# Designing a minibinder against an RNase A-like domain

The target was an RNase A-like domain-containing protein from *Pandoraea pulmonicola*.

Target sequence: MSEEDLANRLATSNVSSASTFADRATAETAVSAAVNSNKPAIQSYLSGKSSGYLAIEYTSPTPVGTSLNRGATSATSVNNVRVVITKDPTMSTSYRIVTGYPYQ

Starting minibinder: MSLEDFIVGEVFVFEDKNDNIIAIARPEEEKGDFEVFRVSIEDEDGEIKEIEAEFPLSVVENHGKAADRILKLLPKDYKKDIRISLRQ

The two are predicted to dock like this:
């Protein structure tokens, strides 16, 4: 998604920000890295009683995508990845990834 | 983790002022003149409730209206200071 596409998303909606990974391969690598870097937090979450989301975060050494916030004059290259998971007893891992996205 | 466990496509992420994720909404299916969204909402007890909501295509083809319609599904206590993001 280009900076123009991100700007169009903000112009046509009430959202406060839009973000996109650079490409599919970057998204796969970033999400995998986030999961691998947060395994203790995921295990604590799975063994606990919470039924809500767990958000895990990872900061890549290289940019993973772009983000445009409402009020900003241009999109920003970003290194931060957030992955949202929920418990899912039907999965062999006992959780599933709800979404993953870059953020500023 | 395999990419098949990863939701592909656009999602709306709803966050409070402290960056807590309150709800996530994604399109799932077109059904005649309607788009069906799967909406996951964290209630006041911290539990995730999932609902399916149908919106007319004329409404959801405009991202602003789709986000507003989904916002109205949230509990009233969350409606203040909710930040909506479009992620892909």
């Amino acid at each position: 998604m280009s900076e123009e596409d991100l700007a169009n998303r903000l112009a046509t909606s009430n959202v406060s920000s839009a973000s996109t990974f650079a490409d599919r391969a970057t998204a796969e690598t970033a999400v995998s890295a986030a999961v691998n870097s947060n395994k203790p937090a995921i295990q604590s979450y799975l063994s606990g009683k919470s039924s809500g989301y767990l958000a895990i975060e990872y900061t890549s050494p290289t940019p993973v995508g772009t983000s445009l916030n409402r009020g900003a004059t241009s999109a920003t290259s970003v290194n931060n990845v957030r992955v949202v998971i929920t418990k899912d007893p039907t999965m062999s891992t006992s959780y599933r990834i709800v979404t993953g996205y870059p953020y500023q | 983790m395999s990419l098949e466990d990863f939701i592909v496509g656009e999602v709306f992420v709803f966050e409070d002022k402290n960056d807590n994720i309150i709800a996530i909404a994604r399109p799932e299916e077109e059904k005649g003149d309607f788009e069906v969204f799967r909406v996951s909402i964290e209630d006041e007890d911290g539990e995730i409730k999932e609902i399916e909501a149908e919106f007319p295509l004329s409404v959801v083809e405009n991202h602003g209206k789709a986000a507003d319609r989904i916002l109205k599904l949230l509990p009233k206590d969350y409606k203040k200071d909710i930040r909506i993001s479009l992620r892909q």

All structures and binding effects described here were predicted from computer models of the interface, not measured.

## The first strand and N-terminal loop

The E15->D variant was predicted to bind far more weakly than the starting design. In the binder's first strand, E15 had formed a salt bridge with target R82. Aspartate keeps the charge but has a shorter reach, which may have mattered, although the variant could not be placed reliably enough to tell. The starting design remained the running best.

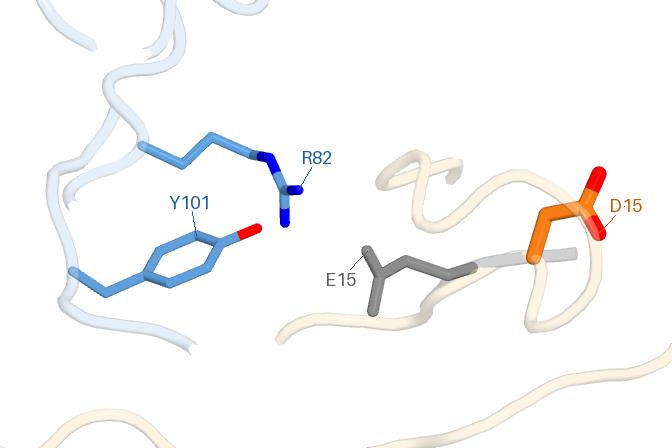
E15->D laid onto the earlier pose near target R82 and Y101, with the old side chain gray, the new one orange and target residues blue. Only one of the repeated predictions is pictured each time, with dashes for its possible hydrogen bonds; the text goes by what most predictions agree on, which may be fewer bonds.

With F6->Y and I7->M in the N-terminal loop, the binder was expected to bind much as before. Tyrosine kept the phenylalanine's contacts with target V31 and I97 but not G100, while methionine newly reached target R24 and A27. Binder E15 also lost its salt bridge, so that pairing appeared dispensable. Neither replacement was kept.

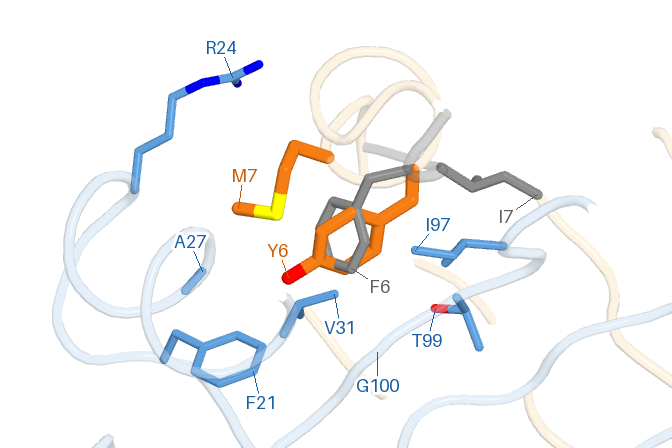
F6->Y and I7->M, with target R24, A27, V31, I97 and G100.

## Contacts around the target's R9 and helical face

The I22->M and A67->H replacements, in the binder's second strand and second helix, spared predicted affinity. I22 had only grazed target Y53, and methionine made no lasting contact. Histidine added a hydrogen bond to target N14, but the pair brought no net benefit and was dropped.

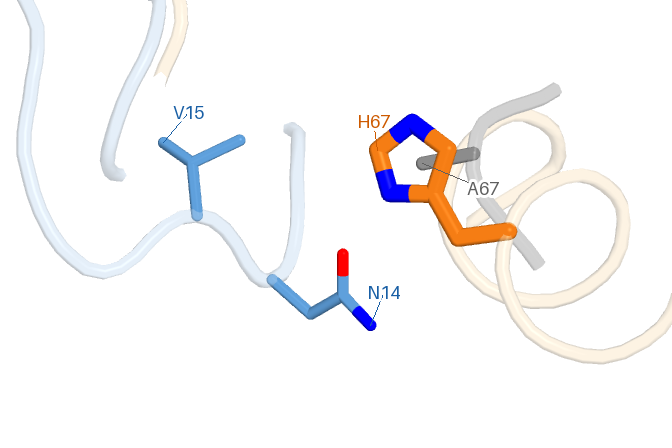
A67->H beside target N14 and V15.

With E10->R and Q88->S, computed binding came out about equal to the running best. Reversing the charge at loop position 10 removed a salt bridge with target R9. At the binder's C terminus, serine gave up contact with target M1, kept the backbone pairing with S19 and added hydrogen bonds to T20 and F21. Gains and losses may have cancelled, and neither replacement was retained.

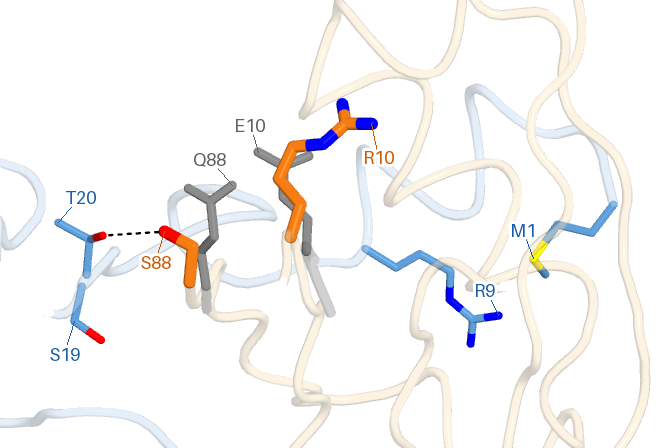
Q88->S and E10->R, with target M1, R9, S19 and T20.

The L3->K and F6->L replacements were neutral for predicted affinity. Lysine lost the leucine's contact with target E28, despite its complementary charge. Leucine at position 6 merely brushed E28, leaving the patch around target V31 and I97. These loop contacts seemed to contribute little in this design, and the variant was set aside.

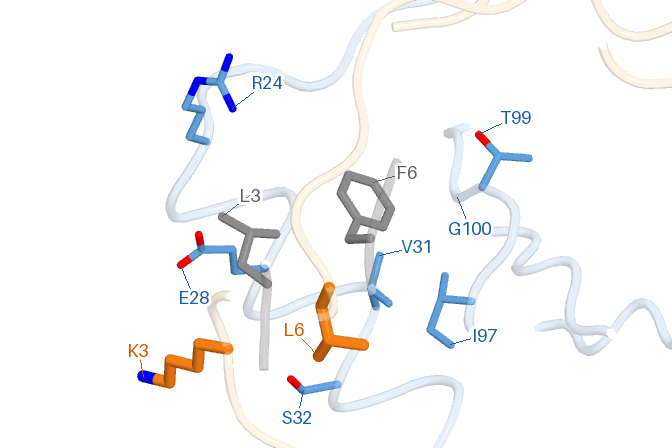
F6->L and L3->K, with target E28, V31, I97 and G100.

The V8->Y variant showed a large improvement in predicted binding. Valine, in the same loop, had scarcely reached target R24, whereas tyrosine lay against D23, R24 and A27 at the start of a target helix. A broad ring can cover both an alanine and the hydrocarbon stem of an arginine, and it may have steadied the loop, since binder F6 now met A27 and E28 too. Binder I24 also gained contact with target T99, while the E15 salt bridge and a hydrogen bond from binder S85 to target S17 disappeared. This became the running best.

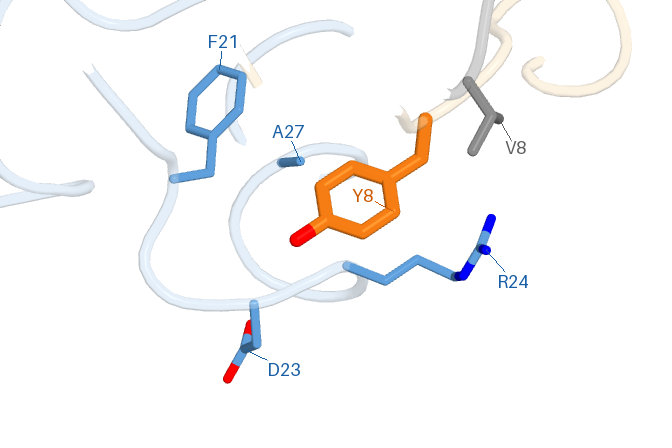
V8->Y beside target F21, D23, R24 and A27.

## The C-terminal strand and the sheet face

With K65->E and R87->V, the binder was expected to bind far less avidly. Position 65, in the second helix, stayed clear of the target with either charge. In the C-terminal strand, valine still touched target Y101 but could not make the arginine's hydrogen bond to S19. Binder V11, F12 and L86 also lost contact with target T99, V15 and A18, respectively. The missing hydrogen bond was a plausible cause, though the charge reversal could have contributed. Both replacements were discarded.

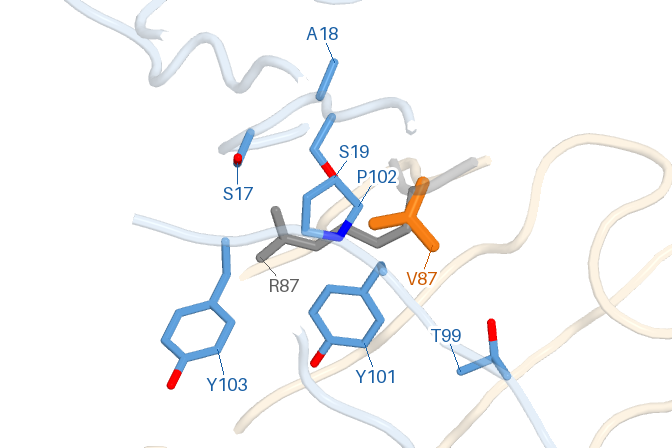
R87->V near target S19 and Y101.

The E4->N and R87->H replacements left predicted affinity intact. Loop position 4 did not engage the target before or after. Histidine, being both polar and aromatic, preserved the hydrogen bond to target S19 and the contact with Y101. Binder F12 and L86 lost the same contacts as in the previous variant, suggesting that those losses alone were harmless. The V8->Y design remained the running best.

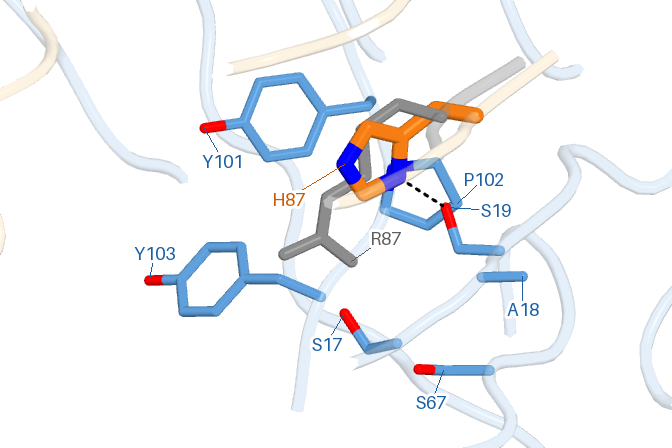
R87->H with target S17, A18, S19 and Y101.

With E50->D and R87->H, modelled binding came out level with the running best. In the binder's fourth strand, the shorter aspartate still formed a salt bridge with target R96, so either acid appeared adequate. Histidine again served both S19 and Y101. This pair was not adopted.

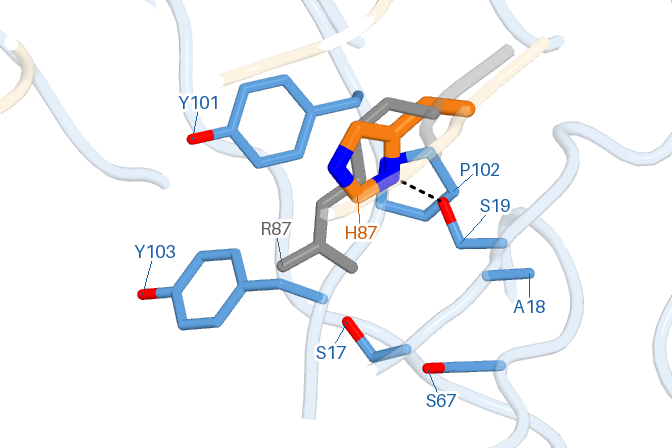
R87->H near target S19, Y101 and P102.

The I21->R replacement sharply reduced predicted affinity. From the binder's second strand, isoleucine had nestled against target Y53 and V84. Arginine made no stable contact, probably because a long, charged side chain suited this hydrophobic patch poorly. Hydrogen bonds from binder D68 to target N14 and from binder I84 to target S16 were also lost. I21 was kept.

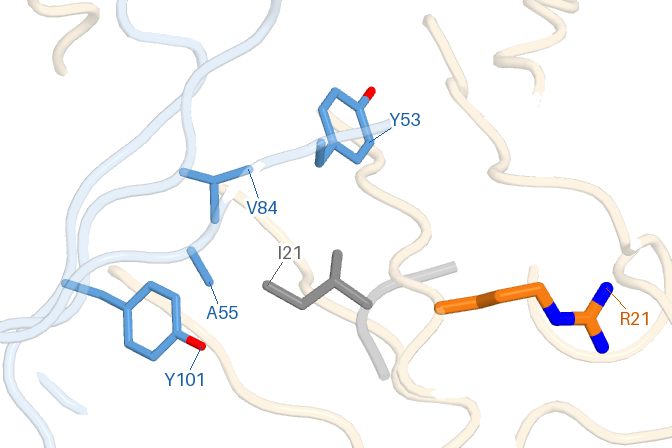
I21->R near target Y53, A55, V84 and Y101.

The variant carrying L86->I and R87->H showed improved predicted binding. Isoleucine kept the leucine's contacts with target R9 and V15 and its backbone pairing with S17 and S19, but no longer touched A18. Histidine maintained its usual contacts, and binder D68 gained contact with target S13 while losing a hydrogen bond to N14. Because R87->H had appeared in neutral variants, isoleucine was the likelier source of the gain. The contacts offered no clear reason, but β-branched residues favor strand geometry. Both replacements joined Y8 in the new running best.

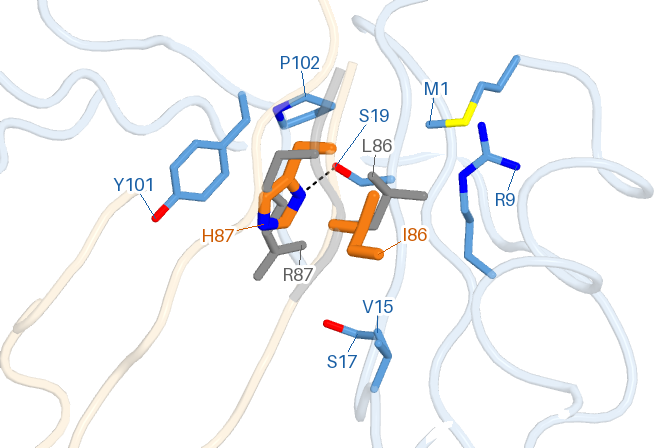
L86->I and R87->H, with target R9, V15, S17, S19 and Y101.

With E15->Y and H87->L, the binder was predicted to hold the target far less tightly. No dependable bound structure emerged, so the new contacts were unknown. Leucine could not have supplied the histidine's hydrogen bond to target S19, echoing the valine variant. However, position 15, though now making no lasting contact, had also been altered in the earlier variant that could not be placed. Either replacement could have been responsible, and neither was kept.

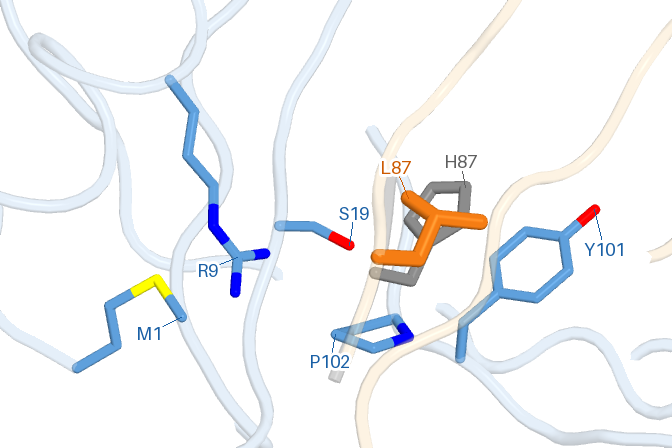
H87->L near target S19, Y101 and P102.

The I41->H and Q88->E replacements spared computed affinity. In the binder's third strand, position 41 went from grazing target Y53 to hydrogen bonding with it through the backbone. Glutamate at position 88 retained contact with target M1 and the pairing with S19, but lost the pairing with F21. The running best was unchanged.

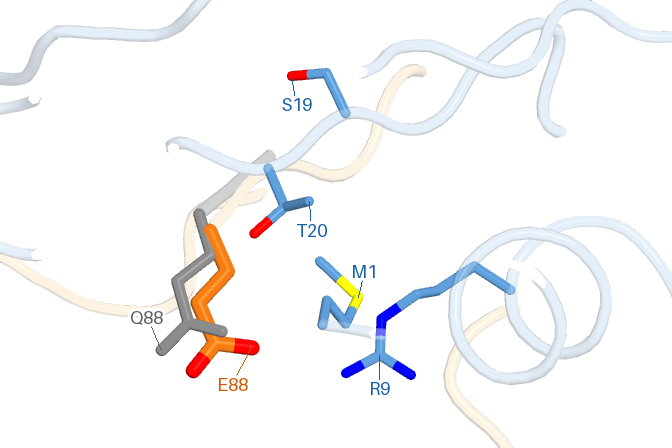
Q88->E with target M1, R9, S19 and T20.

With H87->R, predicted binding came out about the same as for the running best. Arginine engaged target S19 and Y101 just as histidine had, and binder S85 and Q88 gained contacts with target S17 and T20. This reversal indicated that the two residues were interchangeable and supported crediting the earlier gain to I86. H87 stayed.

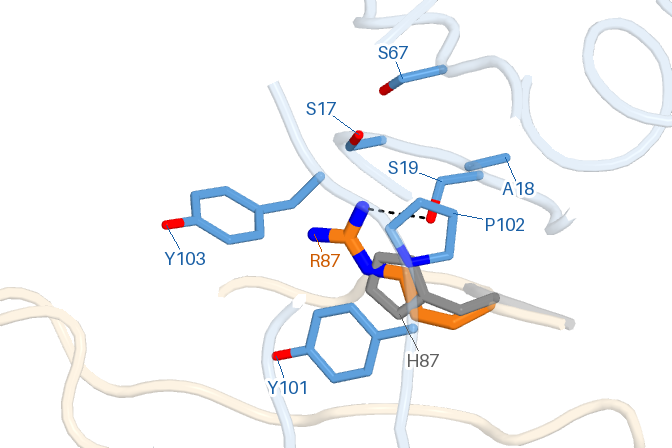
H87->R beside target S19, Y101 and P102.

## The N-terminal loop and second helix

The L3->E and D5->Q replacements had no clear effect on predicted affinity. Binder L3 had rested against target E28, V31 and S32, while D5 had touched M91, R96 and I97 and hydrogen bonded to the I97 backbone. The new residues only skimmed the surface, although binder F6 regained contact with target G100. The loop's tip again seemed forgiving, and the variant was not carried forward.

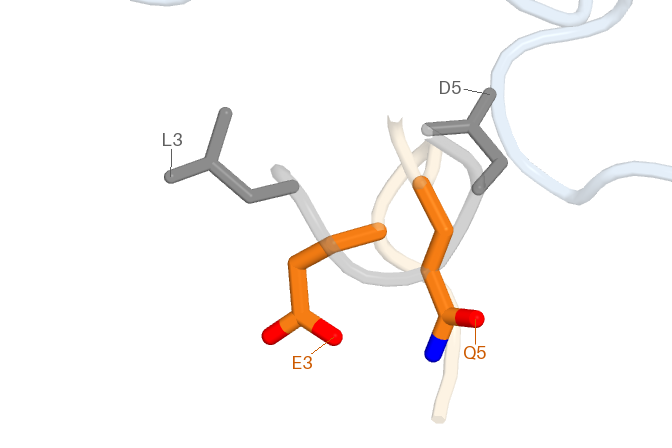
L3->E and D5->Q, with the old binder laid onto the new pose and no target residue close enough to draw.

The A67->R variant showed greatly reduced predicted binding. Alanine in the second helix had lightly touched target V15, and arginine only brushed N14. Binder D68 lost its contact with target S13, but that had also happened harmlessly with I41->H and Q88->E. The contacts did not explain the drop, and since histidine had been tolerated here earlier, added bulk alone was an unconvincing cause. A67 was retained.

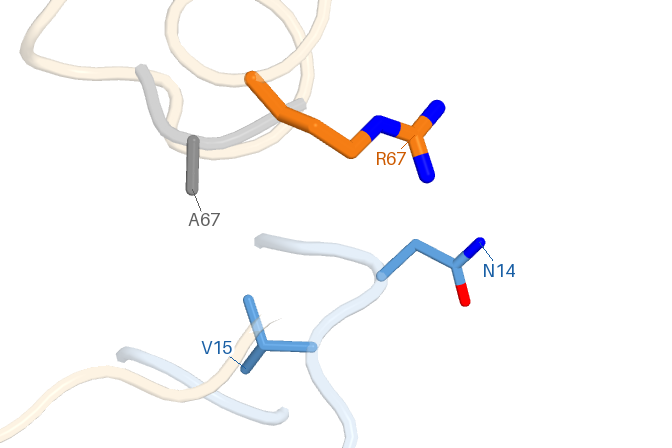
A67->R near target N14 and V15.

With L3->R and D5->E, the binder was expected to bind just as before. Arginine abandoned the leucine's patch on the target helix, and glutamate made only glancing contact with target M91, T93 and I97. Binder M1 meanwhile settled against target V31, perhaps compensating. Neither replacement was adopted.

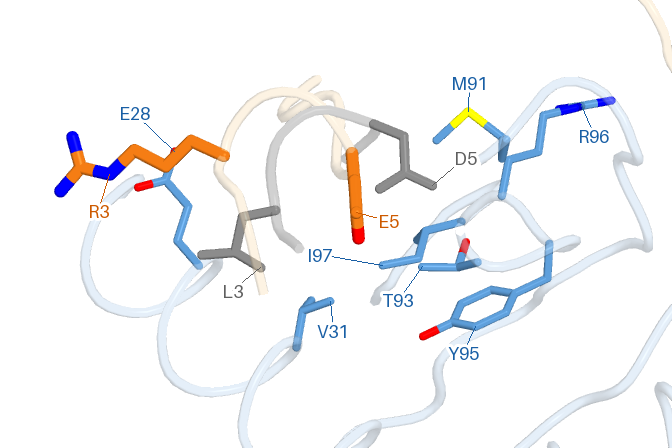
D5->E and L3->R, with target E28, V31, M91, T93 and I97.

The D68->N replacement left modelled affinity essentially unchanged. From the second helix, aspartate had touched target S13 and N14 and hydrogen bonded to the N14 backbone. The neutral asparagine kept none of this, suggesting that these contacts carried little weight. D68 was left in place.

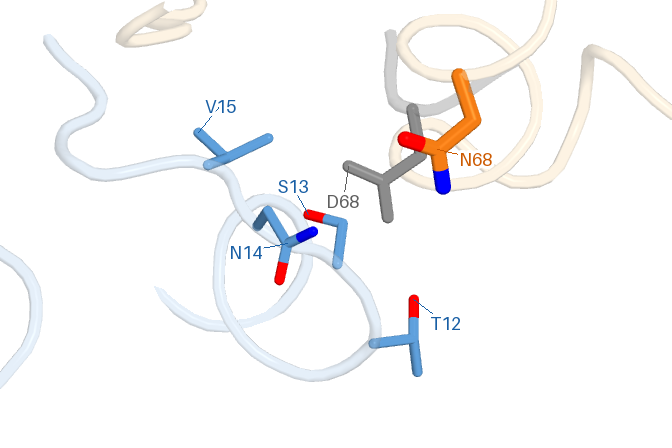
D68->N near target T12, S13, N14 and V15.

## What this target wants from a binder

The best design overall combined V8->Y, L86->I and R87->H. It had a confidently modelled interface and was predicted to bind far better than the starting design.

Final minibinder: MSLEDFIYGEVFVFEDKNDNIIAIARPEEEKGDFEVFRVSIEDEDGEIKEIEAEFPLSVVENHGKAADRILKLLPKDYKKDIRISIHQ

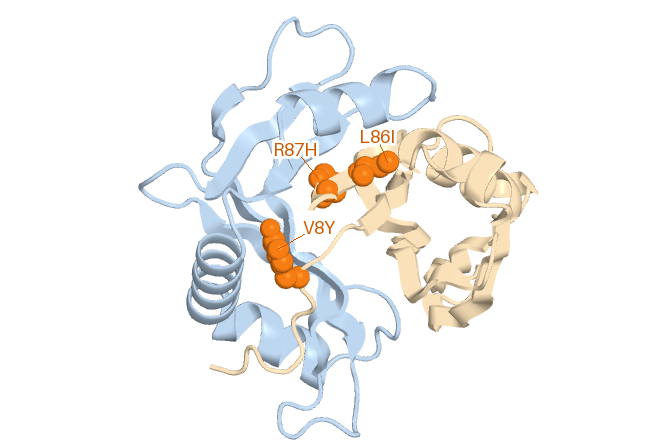
The final complex, with the target pale blue, the binder pale orange and side chains that differ from the start as orange spheres.

The predictions favored tyrosine at binder position 8, covering target D23, R24 and A27, and a hydrophobic residue at 21, against target Y53 and V84. They also favored a C-terminal strand paired backbone to backbone with target S16, S17 and S19. Within that strand, isoleucine was preferred to leucine at 86, and position 87 did best with histidine or arginine, able to hydrogen bond to S19 while resting on Y101.

Binder positions 3, 5, 6, 68 and 88 tolerated the replacements tried, and either acid at 50 paired with target R96. The predictions argued against arginine at 21 or 67 and aspartate at 15. Less certainly, because other replacements accompanied them, they disfavored tyrosine at 15, glutamate at 65, and valine or leucine at 87.